# Substitutions in a Minibinder against the Acetyltransferase YhhY

The target was YhhY, a GNAT family acetyltransferase from Geomicrobium.

Target sequence: MAAILEHQSKAKNQKPILIQTATVEYAEQITDFLRGIFKEAPYLLTAEDEFTNSYTDQERFLDRLYNQKNALALVAIHNDRVIGFLDFHGGNNKRNQHDGTLGMSVHKDWRNQGVGDELLKMLKQWAAKHLTIEKISLEVFSRNIGAIHLYIKHGFNQEGRKVNAIKMPDGSYSDLIIMGYATVK

Starting 63-residue minibinder, the first baseline: SPDQARIDGLTRLYNAAYSDNEDAKRFARSILAQVEQMLADGSPIEDIYAFVDAGVRELKARQ

Folding the sequences together gives this model.
Amino acid sequence: MAAILEHQSKAKNQKPILIQTATVEYAEQITDFLRGIFKEAPYLLTAEDEFTNSYTDQERFLDRLYNQKNALALVAIHNDRVIGFLDFHGGNNKRNQHDGTLGMSVHKDWRNQGVGDELLKMLKQWAAKHLTIEKISLEVFSRNIGAIHLYIKHGFNQEGRKVNAIKMPDGSYSDLIIMGYATVK
Amino acid sequence: SPDQARIDGLTRLYNAAYSDNEDAKRFARSILAQVEQMLADGSPIEDIYAFVDAGVRELKARQ
Repeated sequence: MAAILEHQSKAKNQKPILIQTATVEYAEQITDFLRGIFKEAPYLLTAEDEFTNSYTDQERFLDRLYNQKNALALVAIHNDRVIGFLDFHGGNNKRNQHDGTLGMSVHKDWRNQGVGDELLKMLKQWAAKHLTIEKISLEVFSRNIGAIHLYIKHGFNQEGRKVNAIKMPDGSYSDLIIMGYATVK
Repeated sequence: SPDQARIDGLTRLYNAAYSDNEDAKRFARSILAQVEQMLADGSPIEDIYAFVDAGVRELKARQ
């Protein structure tokens, strides 16, 4: 189904990390991880008080992705703790099932240490072997230079810009940058 | 916009890093390696922007 073989690696800080399919057994850890992310991350759409998923809601979400052939959910793990989460949702229609939308979050203490690189590598390897997926798409805040750098490094290209799509808490605006990566078969 | 210019700059640096021009390739790779280090060190975003901007100006002078 929507799964990978697990992958062991090391971050730039030489600490071991494990990349695995995000099965329902991770639902509670992912929920708690995401609450922490929405509390502190400056470049995500969802505010802390807008993330209301129960553990059961998260279980249903992960189960849906696991059973959807053109979807994937991944966790990055260090010492049995979730330090990163990636979800990929392929389209639901014949005309867009080849294209999926990527979301990714990394724990603040692990950012820019290679965790995002390893998550993307595993998504790209899965997509390269996939019978239907031909494209990985995403939207990223224009101010998030770390994420934009990461996507450009991994072969993503800018496809568009939604001007002033995000109103920041301080009243300023950010654009949303539309990026895409064509799979290599 | 300033954000767009920075995205364009990073794109130009990565294009040069895989180009046939050996001098530009080597230079772009050194700039990108330093950007990764600055990100890993938690450098202020304005310092990273300034470094990228300076790198792009020098890259253009080498082409």

Structures, contacts and changes in binding are all computed, not measured: a model judged each predicted interface, and nothing here shows that any design binds.

## Tyrosine 49 to aspartate

The first substitution changed tyrosine 49 to aspartate, in the binder's third helix. The modelled interface improved, and the variant became the new baseline. Tyr49 had rested on the target's Ile145, whereas Asp49 made only slight contact there. Binder Leu10 also lost its packing against Ile145, but binder Arg6 took up a place on that residue and hydrogen-bonded to the backbone of target Ser142. Removing the bulky ring may have made room for Arg6, which would explain how a poorer contact at position 49 accompanied a better prediction.

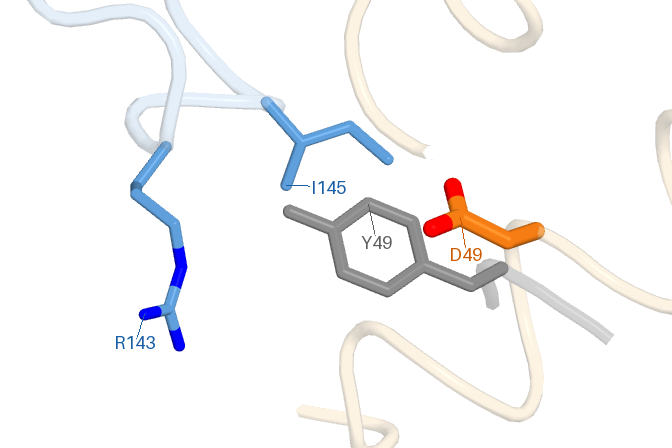
Close-up of tyrosine 49 to aspartate, with the old side chain in gray, the new one in orange, and target residues Arg143 and Ile145 in blue. In every panel, a dashed line is a polar contact in that particular model; the description keeps to bonds found in a majority of the models.

## Glutamine 4 to isoleucine

Next, glutamine 4, in the first helix, was replaced by isoleucine. Predicted binding was reduced, so the baseline stayed as it was. Gln4 had hydrogen-bonded to the target's Gln158 and Arg161. Ile4 still lay against Arg161 but could form no side-chain hydrogen bond to either. The likely reason is polarity: an oily side chain left two polar target residues without their partner.

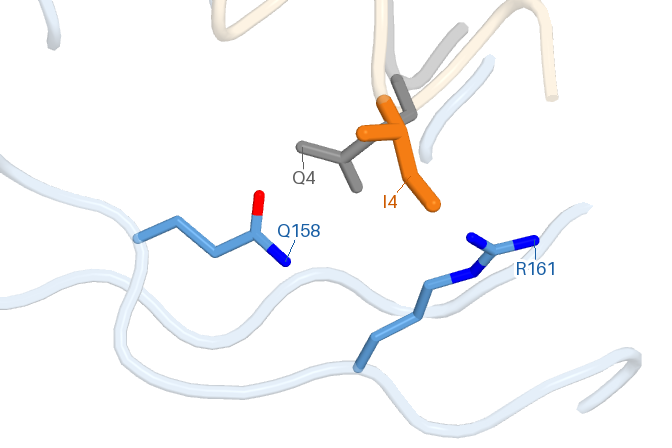
Close-up of glutamine 4 to isoleucine, with target residues Gln158 and Arg161.

## Asparagine 21 to aspartate

Asparagine 21, in a loop, was changed to aspartate. Predicted binding was essentially unchanged, and the substitution was not carried forward. Neither side chain had a lasting contact with the target. The added negative charge therefore had no evident partner at the interface, which is consistent with the flat result.

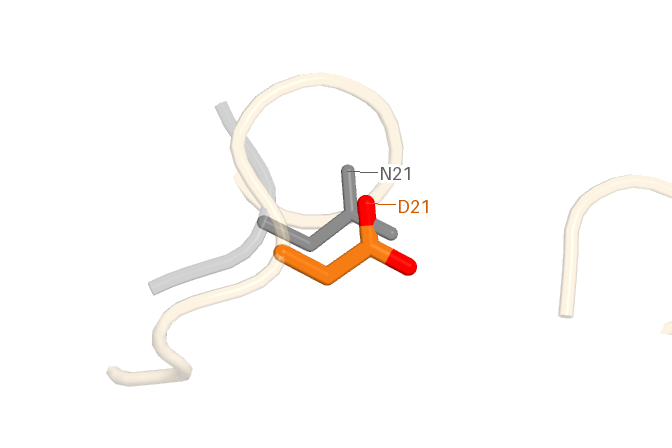
Close-up of asparagine 21 to aspartate, where no target residue is close enough to be drawn.

## Aspartate 3 to glutamate

Near the start of the first helix, aspartate 3 was lengthened to glutamate. The modelled interface scarcely changed overall, and Asp3 was retained. Like Asp3, Glu3 hydrogen-bonded to the target's Ser142 and lay against it. It also formed a salt bridge with target Arg161, but sat near Asp175, which carries the same negative charge. Elsewhere, Arg6 lost its hydrogen bond to the Ser142 backbone, and the backbone of binder Leu39 lost one to target Asn112. These gains and losses may roughly have cancelled.

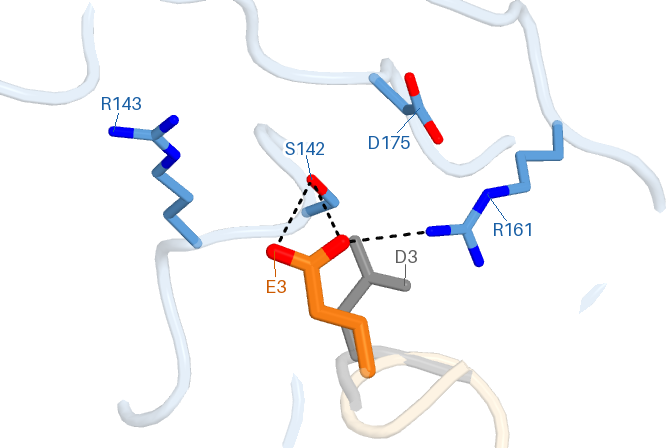
Close-up of aspartate 3 to glutamate, with target residues Ser142, Arg143, Arg161 and Asp175.

## Glutamate 36 to isoleucine

In the second helix, glutamate 36 was replaced by isoleucine. This substitution is expected to hurt binding, and the baseline did not change. Glu36 had formed salt bridges with two target lysines, Lys12 and Lys153, while resting on His149. Ile36 kept the contact with His149 but, being uncharged, could not pair with either lysine. Loss of that charge pairing is the probable cause.

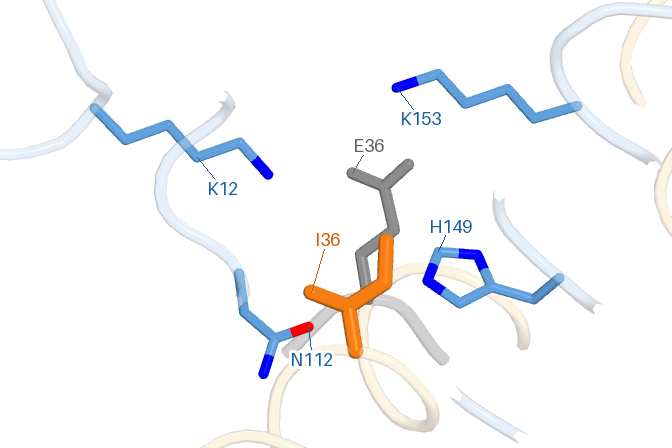
Close-up of glutamate 36 to isoleucine, with target residues Lys12, Asn112, His149 and Lys153.

## Leucine 39 to glutamate

Leucine 39, also in the second helix, was changed to glutamate. The modelled interface deteriorated severely, and Leu39 was kept. Leu39 had packed against the target's Asn112, Ile145 and His149, and its backbone had hydrogen-bonded to Asn112. With Glu39 the model could not place the binder reliably, so the new contacts cannot be described. A negative charge was probably a poor replacement for an oily side chain beside Ile145.

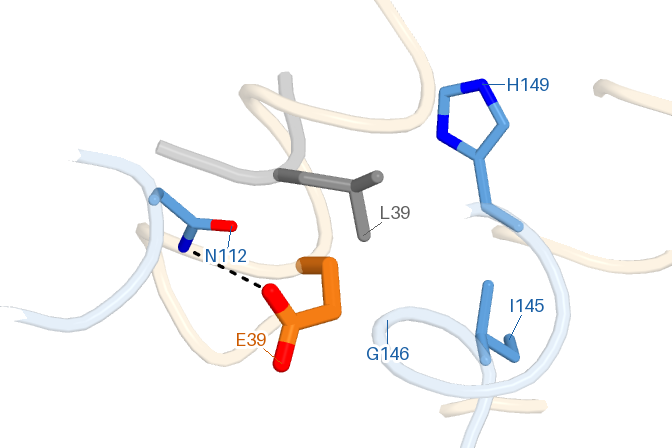
Close-up of leucine 39 to glutamate, with target residues Asn112, Ile145, Gly146 and His149.

## Isoleucine 7 to valine

In the first helix, isoleucine 7 was trimmed to valine. Predicted binding stayed about level, and the baseline kept Ile7. Both side chains packed against the same three target residues, Ile148, Gln158 and Ile177. Valine is smaller by one carbon but similar in shape and equally oily, which probably explains why so little changed.

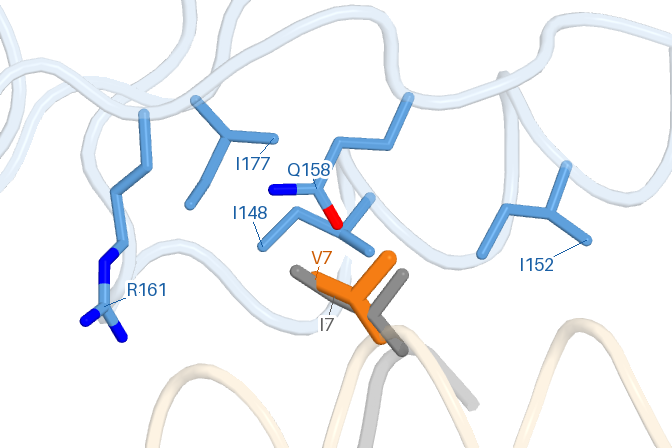
Close-up of isoleucine 7 to valine, with target residues Ile148, Ile152, Gln158, Arg161 and Ile177.

## Leucine 32 to valine with aspartate 49 to tyrosine

Two substitutions were made together: leucine 32 to valine in the second helix, and aspartate 49 back to tyrosine in the third. Predicted binding was greatly reduced, and neither was carried forward. Val32 only grazed the target's His149, where Leu32 had made no steady contact. Tyr49 returned to Ile145, as did Leu10, while Arg6 lost both its packing there and its hydrogen bond to the Ser142 backbone. The contacts reversed those seen when Tyr49 was first removed, so the returning tyrosine probably contributed, but the pair does not show how much of the loss belonged to Val32.

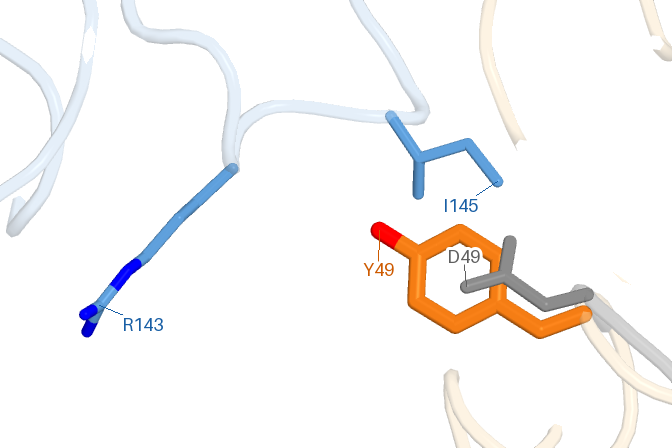
Close-up of aspartate 49 to tyrosine, with target residues Arg143 and Ile145.

## Serine 1 to alanine

At the binder's first residue, serine 1 was changed to alanine. The prediction was much the same, and Ser1 stayed in the baseline. Ser1 had made only marginal contact with the target's Arg161, and Ala1 made none that lasted. Arg6 again lost its hydrogen bond to the Ser142 backbone, with no clear penalty. Position 1 probably contributed too little for its polarity to matter.

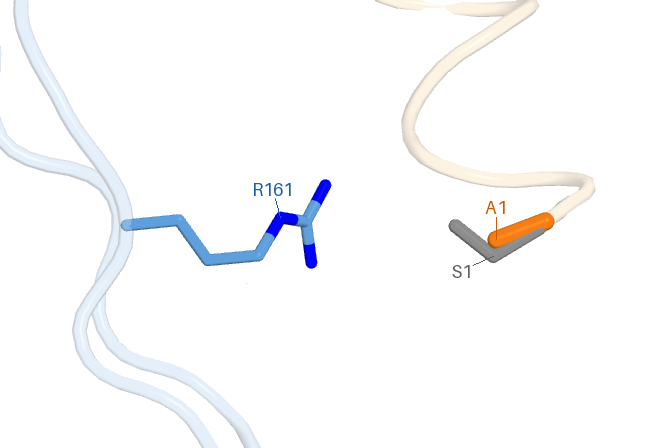
Close-up of serine 1 to alanine, with target residue Arg161.

## Arginine 6 to tyrosine with asparagine 15 to arginine

Two first-helix substitutions were combined: arginine 6 to tyrosine and asparagine 15 to arginine. The modelled interface improved, and both entered the new baseline. Arg6 had packed against the target's Ile145 and hydrogen-bonded to the Ser142 backbone. The side chain of Tyr6 instead hydrogen-bonded to the backbone of Ile145 and packed against both Ile145 and Ile148. Arg15 came only marginally into contact with target Asn157, where Asn15 had reached nothing steadily. An aromatic ring suits this oily patch, so Tyr6 may have mattered more, but the two effects were not separated.

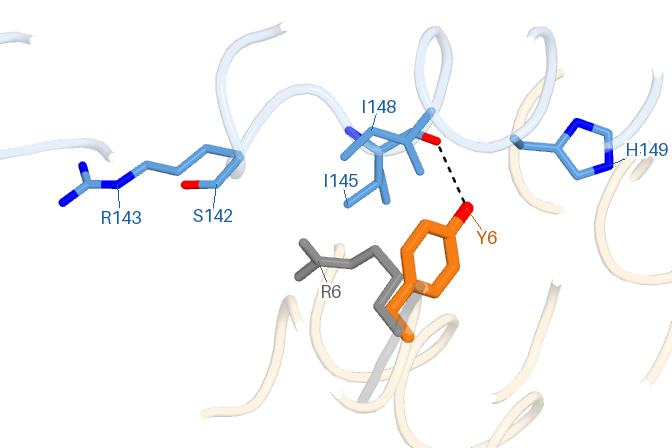
Close-up of arginine 6 to tyrosine, with target residues Ser142, Arg143, Ile145, Ile148 and His149.

## Leucine 39 to methionine

Position 39 was revisited with leucine 39 to methionine. Predicted binding was reduced, and Leu39 remained. Met39 still packed against the target's Ile145, Gly146 and His149, but its backbone no longer hydrogen-bonded to Asn112. Losing that same bond had accompanied no clear change in the aspartate 3 to glutamate variant, so the contacts do not firmly explain this result.

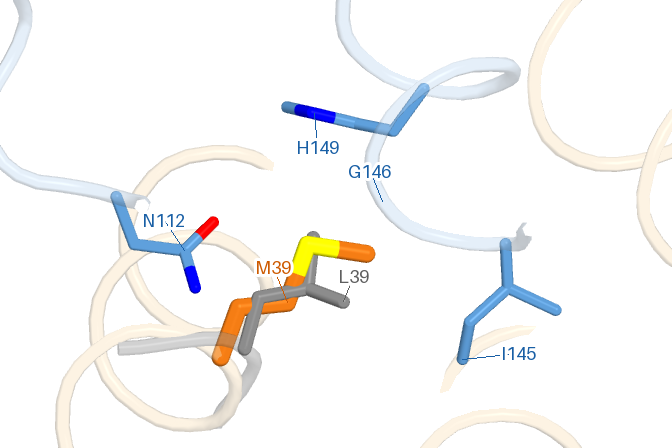
Close-up of leucine 39 to methionine, with target residues Asn112, Ile145, Gly146 and His149.

## Leucine 39 to serine

The same leucine 39 was then changed to serine. The modelled interface deteriorated sharply, and the baseline was unchanged. Here the backbone hydrogen bond to target Asn112 survived, but the packing against Ile145, Gly146 and His149 disappeared. Tyr6 also lost its contact with Ile148, and Glu36 its contact with His149. Serine is small and polar, and probably could not fill the space leucine had occupied.

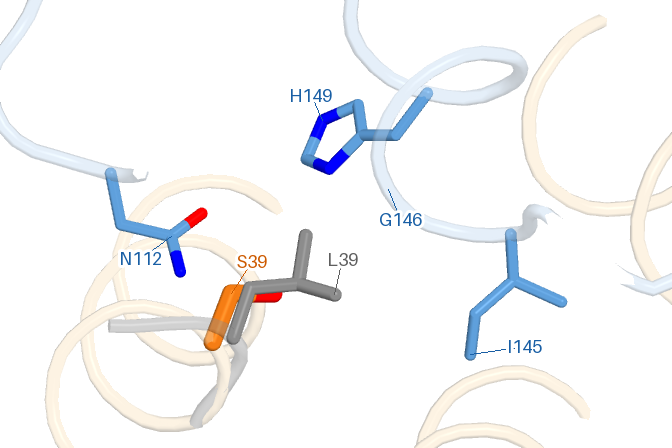
Close-up of leucine 39 to serine, with target residues Asn112, Ile145, Gly146 and His149.

## Isoleucine 7 to methionine

Isoleucine 7 was next replaced by methionine. This is expected to hurt binding, and Ile7 was kept. Met7 still packed against the target's Ile148 and Ile177, but exchanged Gln158 for Ile152. The number of neighbors was therefore no guide. One possible reason is that methionine's long, flexible chain was harder to hold in place than a branched one.

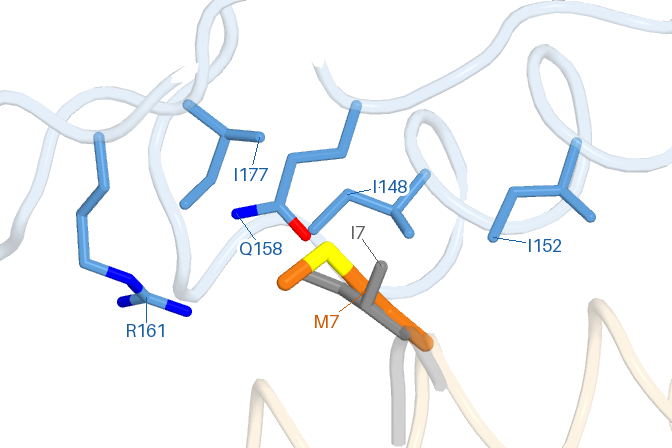
Close-up of isoleucine 7 to methionine, with target residues Ile148, Ile152, Gln158, Arg161 and Ile177.

## Threonine 11 to arginine

Threonine 11, in the first helix, was changed to arginine. Predicted binding held about steady, and Thr11 stayed. Thr11 had touched the target's Ile152 only lightly; Arg11 did the same and also brushed Asn157. Ile7 gained packing against Ile152. The longer, charged side chain found no strong partner, which may be why it brought no clear benefit.

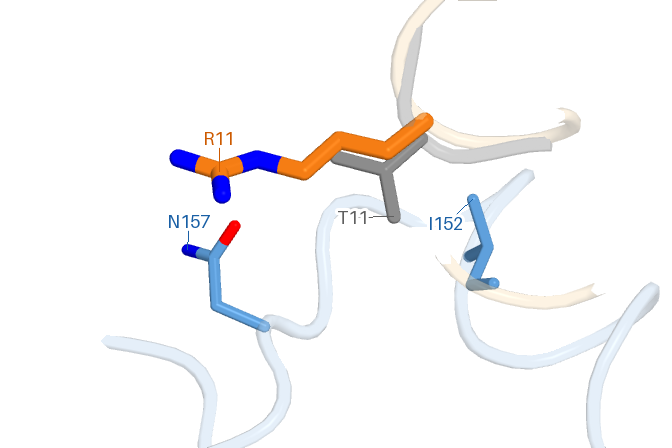
Close-up of threonine 11 to arginine, with target residues Ile152 and Asn157.

## Leucine 10 to tyrosine

Leucine 10, in the first helix, was enlarged to tyrosine. The modelled interface became far worse, and the baseline kept Leu10. Tyr10 itself still packed against the target's His149 and Ile152. The losses were among its binder neighbors: Tyr6 gave up its hydrogen bond to the Ile145 backbone and its packing against Ile148, and Leu39 came away from Ile145. The larger ring probably crowded this region.

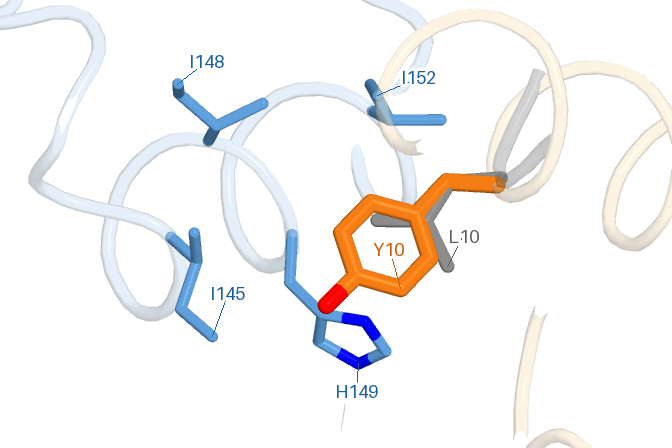
Close-up of leucine 10 to tyrosine, with target residues Ile145, Ile148, His149 and Ile152.

## Aspartate 49 to tyrosine

Aspartate 49 was changed to tyrosine once more, this time alone and with Tyr6 and Arg15 in the baseline. The modelled interface improved, and Tyr49 was carried forward. Asp49 had no steady contact with the target, while Tyr49 packed against Ile145. The same residue had been unfavorable when position 6 was arginine, so its value seems to depend on its surroundings. Perhaps Tyr6 shared the oily patch with Tyr49 more readily than Arg6 had.

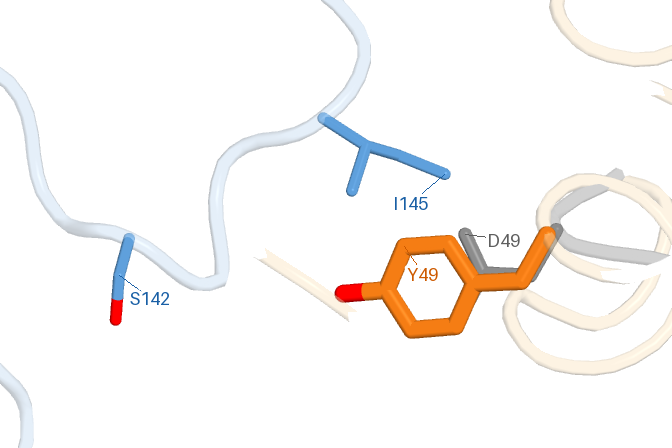
Close-up of aspartate 49 to tyrosine, with target residues Ser142 and Ile145.

## Isoleucine 7 to leucine

Isoleucine 7 was also changed to leucine. Predicted binding was about the same, and Ile7 was retained. Leu7 kept its packing against the target's Ile148 and Gln158, and exchanged Ile177 for Ile152. Leucine is as oily as isoleucine, equal in size and also branched, which probably let it serve equally well.

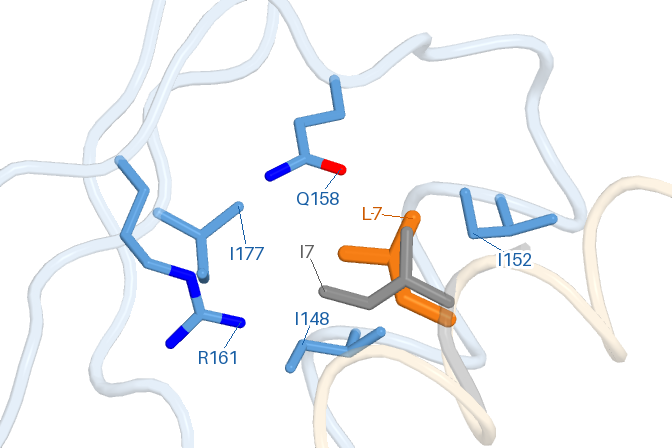
Close-up of isoleucine 7 to leucine, with target residues Ile148, Ile152, Gln158, Arg161 and Ile177.

## Aspartate 8 to alanine

Aspartate 8, in the first helix, was cut back to alanine. The modelled interface was neither clearly better nor clearly worse, and Asp8 stayed. Its faint contact with the target's Gln158 was lost, while Gln4 gained packing against Arg161 and Ile7 against Ile152. Asp8 had probably contributed little, leaving little to lose.

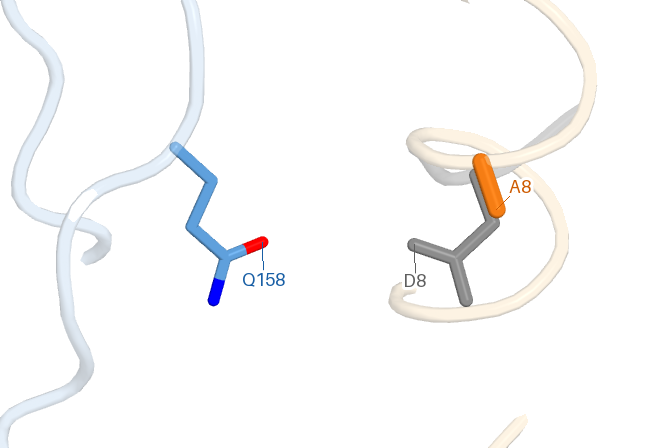
Close-up of aspartate 8 to alanine, with target residue Gln158.

## The final design

The overall best was the baseline carrying Tyr6, Arg15 and Tyr49. Because Tyr49 was also the original residue, it differed from the start only at positions 6 and 15. Its predicted binding was far better than that of the starting design, and its interface was modelled with confidence.

Final sequence: SPDQAYIDGLTRLYRAAYSDNEDAKRFARSILAQVEQMLADGSPIEDIYAFVDAGVRELKARQ

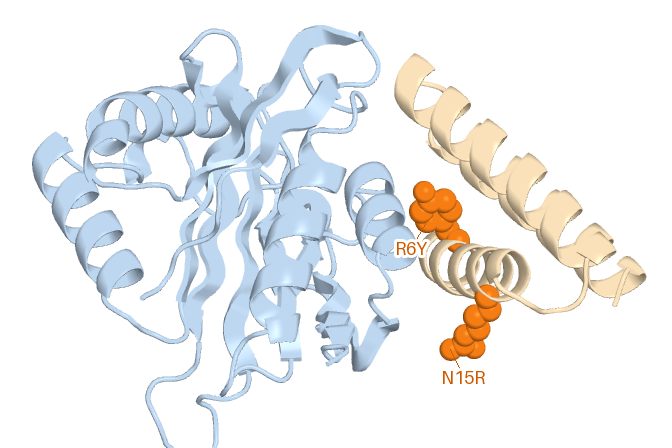
The whole final complex, with the target in pale blue, the binder in pale orange, and the side chains that differ from the start as orange spheres.

## What this target wants from a binder

The predictions favor an oily core bordered by polar and charged contacts. At position 39, leucine was preferred: methionine was worse, and serine and glutamate far worse. Position 7 accepted isoleucine, valine or leucine, but not methionine without a cost. Position 10 favored leucine over tyrosine, even though tyrosine kept the same direct contacts.

Around that core, the predictions favor glutamine at position 4, facing Gln158 and Arg161, and glutamate at position 36, facing Lys12 and Lys153. Isoleucine was worse at both. Position 3 took either acidic residue; nothing else was tried there.

Tyrosine at position 6 looks promising beside Ile145 and Ile148, though it was tested only together with Arg15. Tyrosine at position 49 was favored with that pair present, but not before, so a substitution rejected in one baseline can merit another trial in a later one. Positions 1, 8, 11 and 21 had little or no direct contact, and the single changes tried there made no clear difference.

The predictions therefore advise against placing charge or a small polar group at position 39, removing the polar partners at positions 4 and 36, or adding bulk at position 10. They also caution against judging a variant by its own contacts alone, since the neighbors it displaces may matter as much.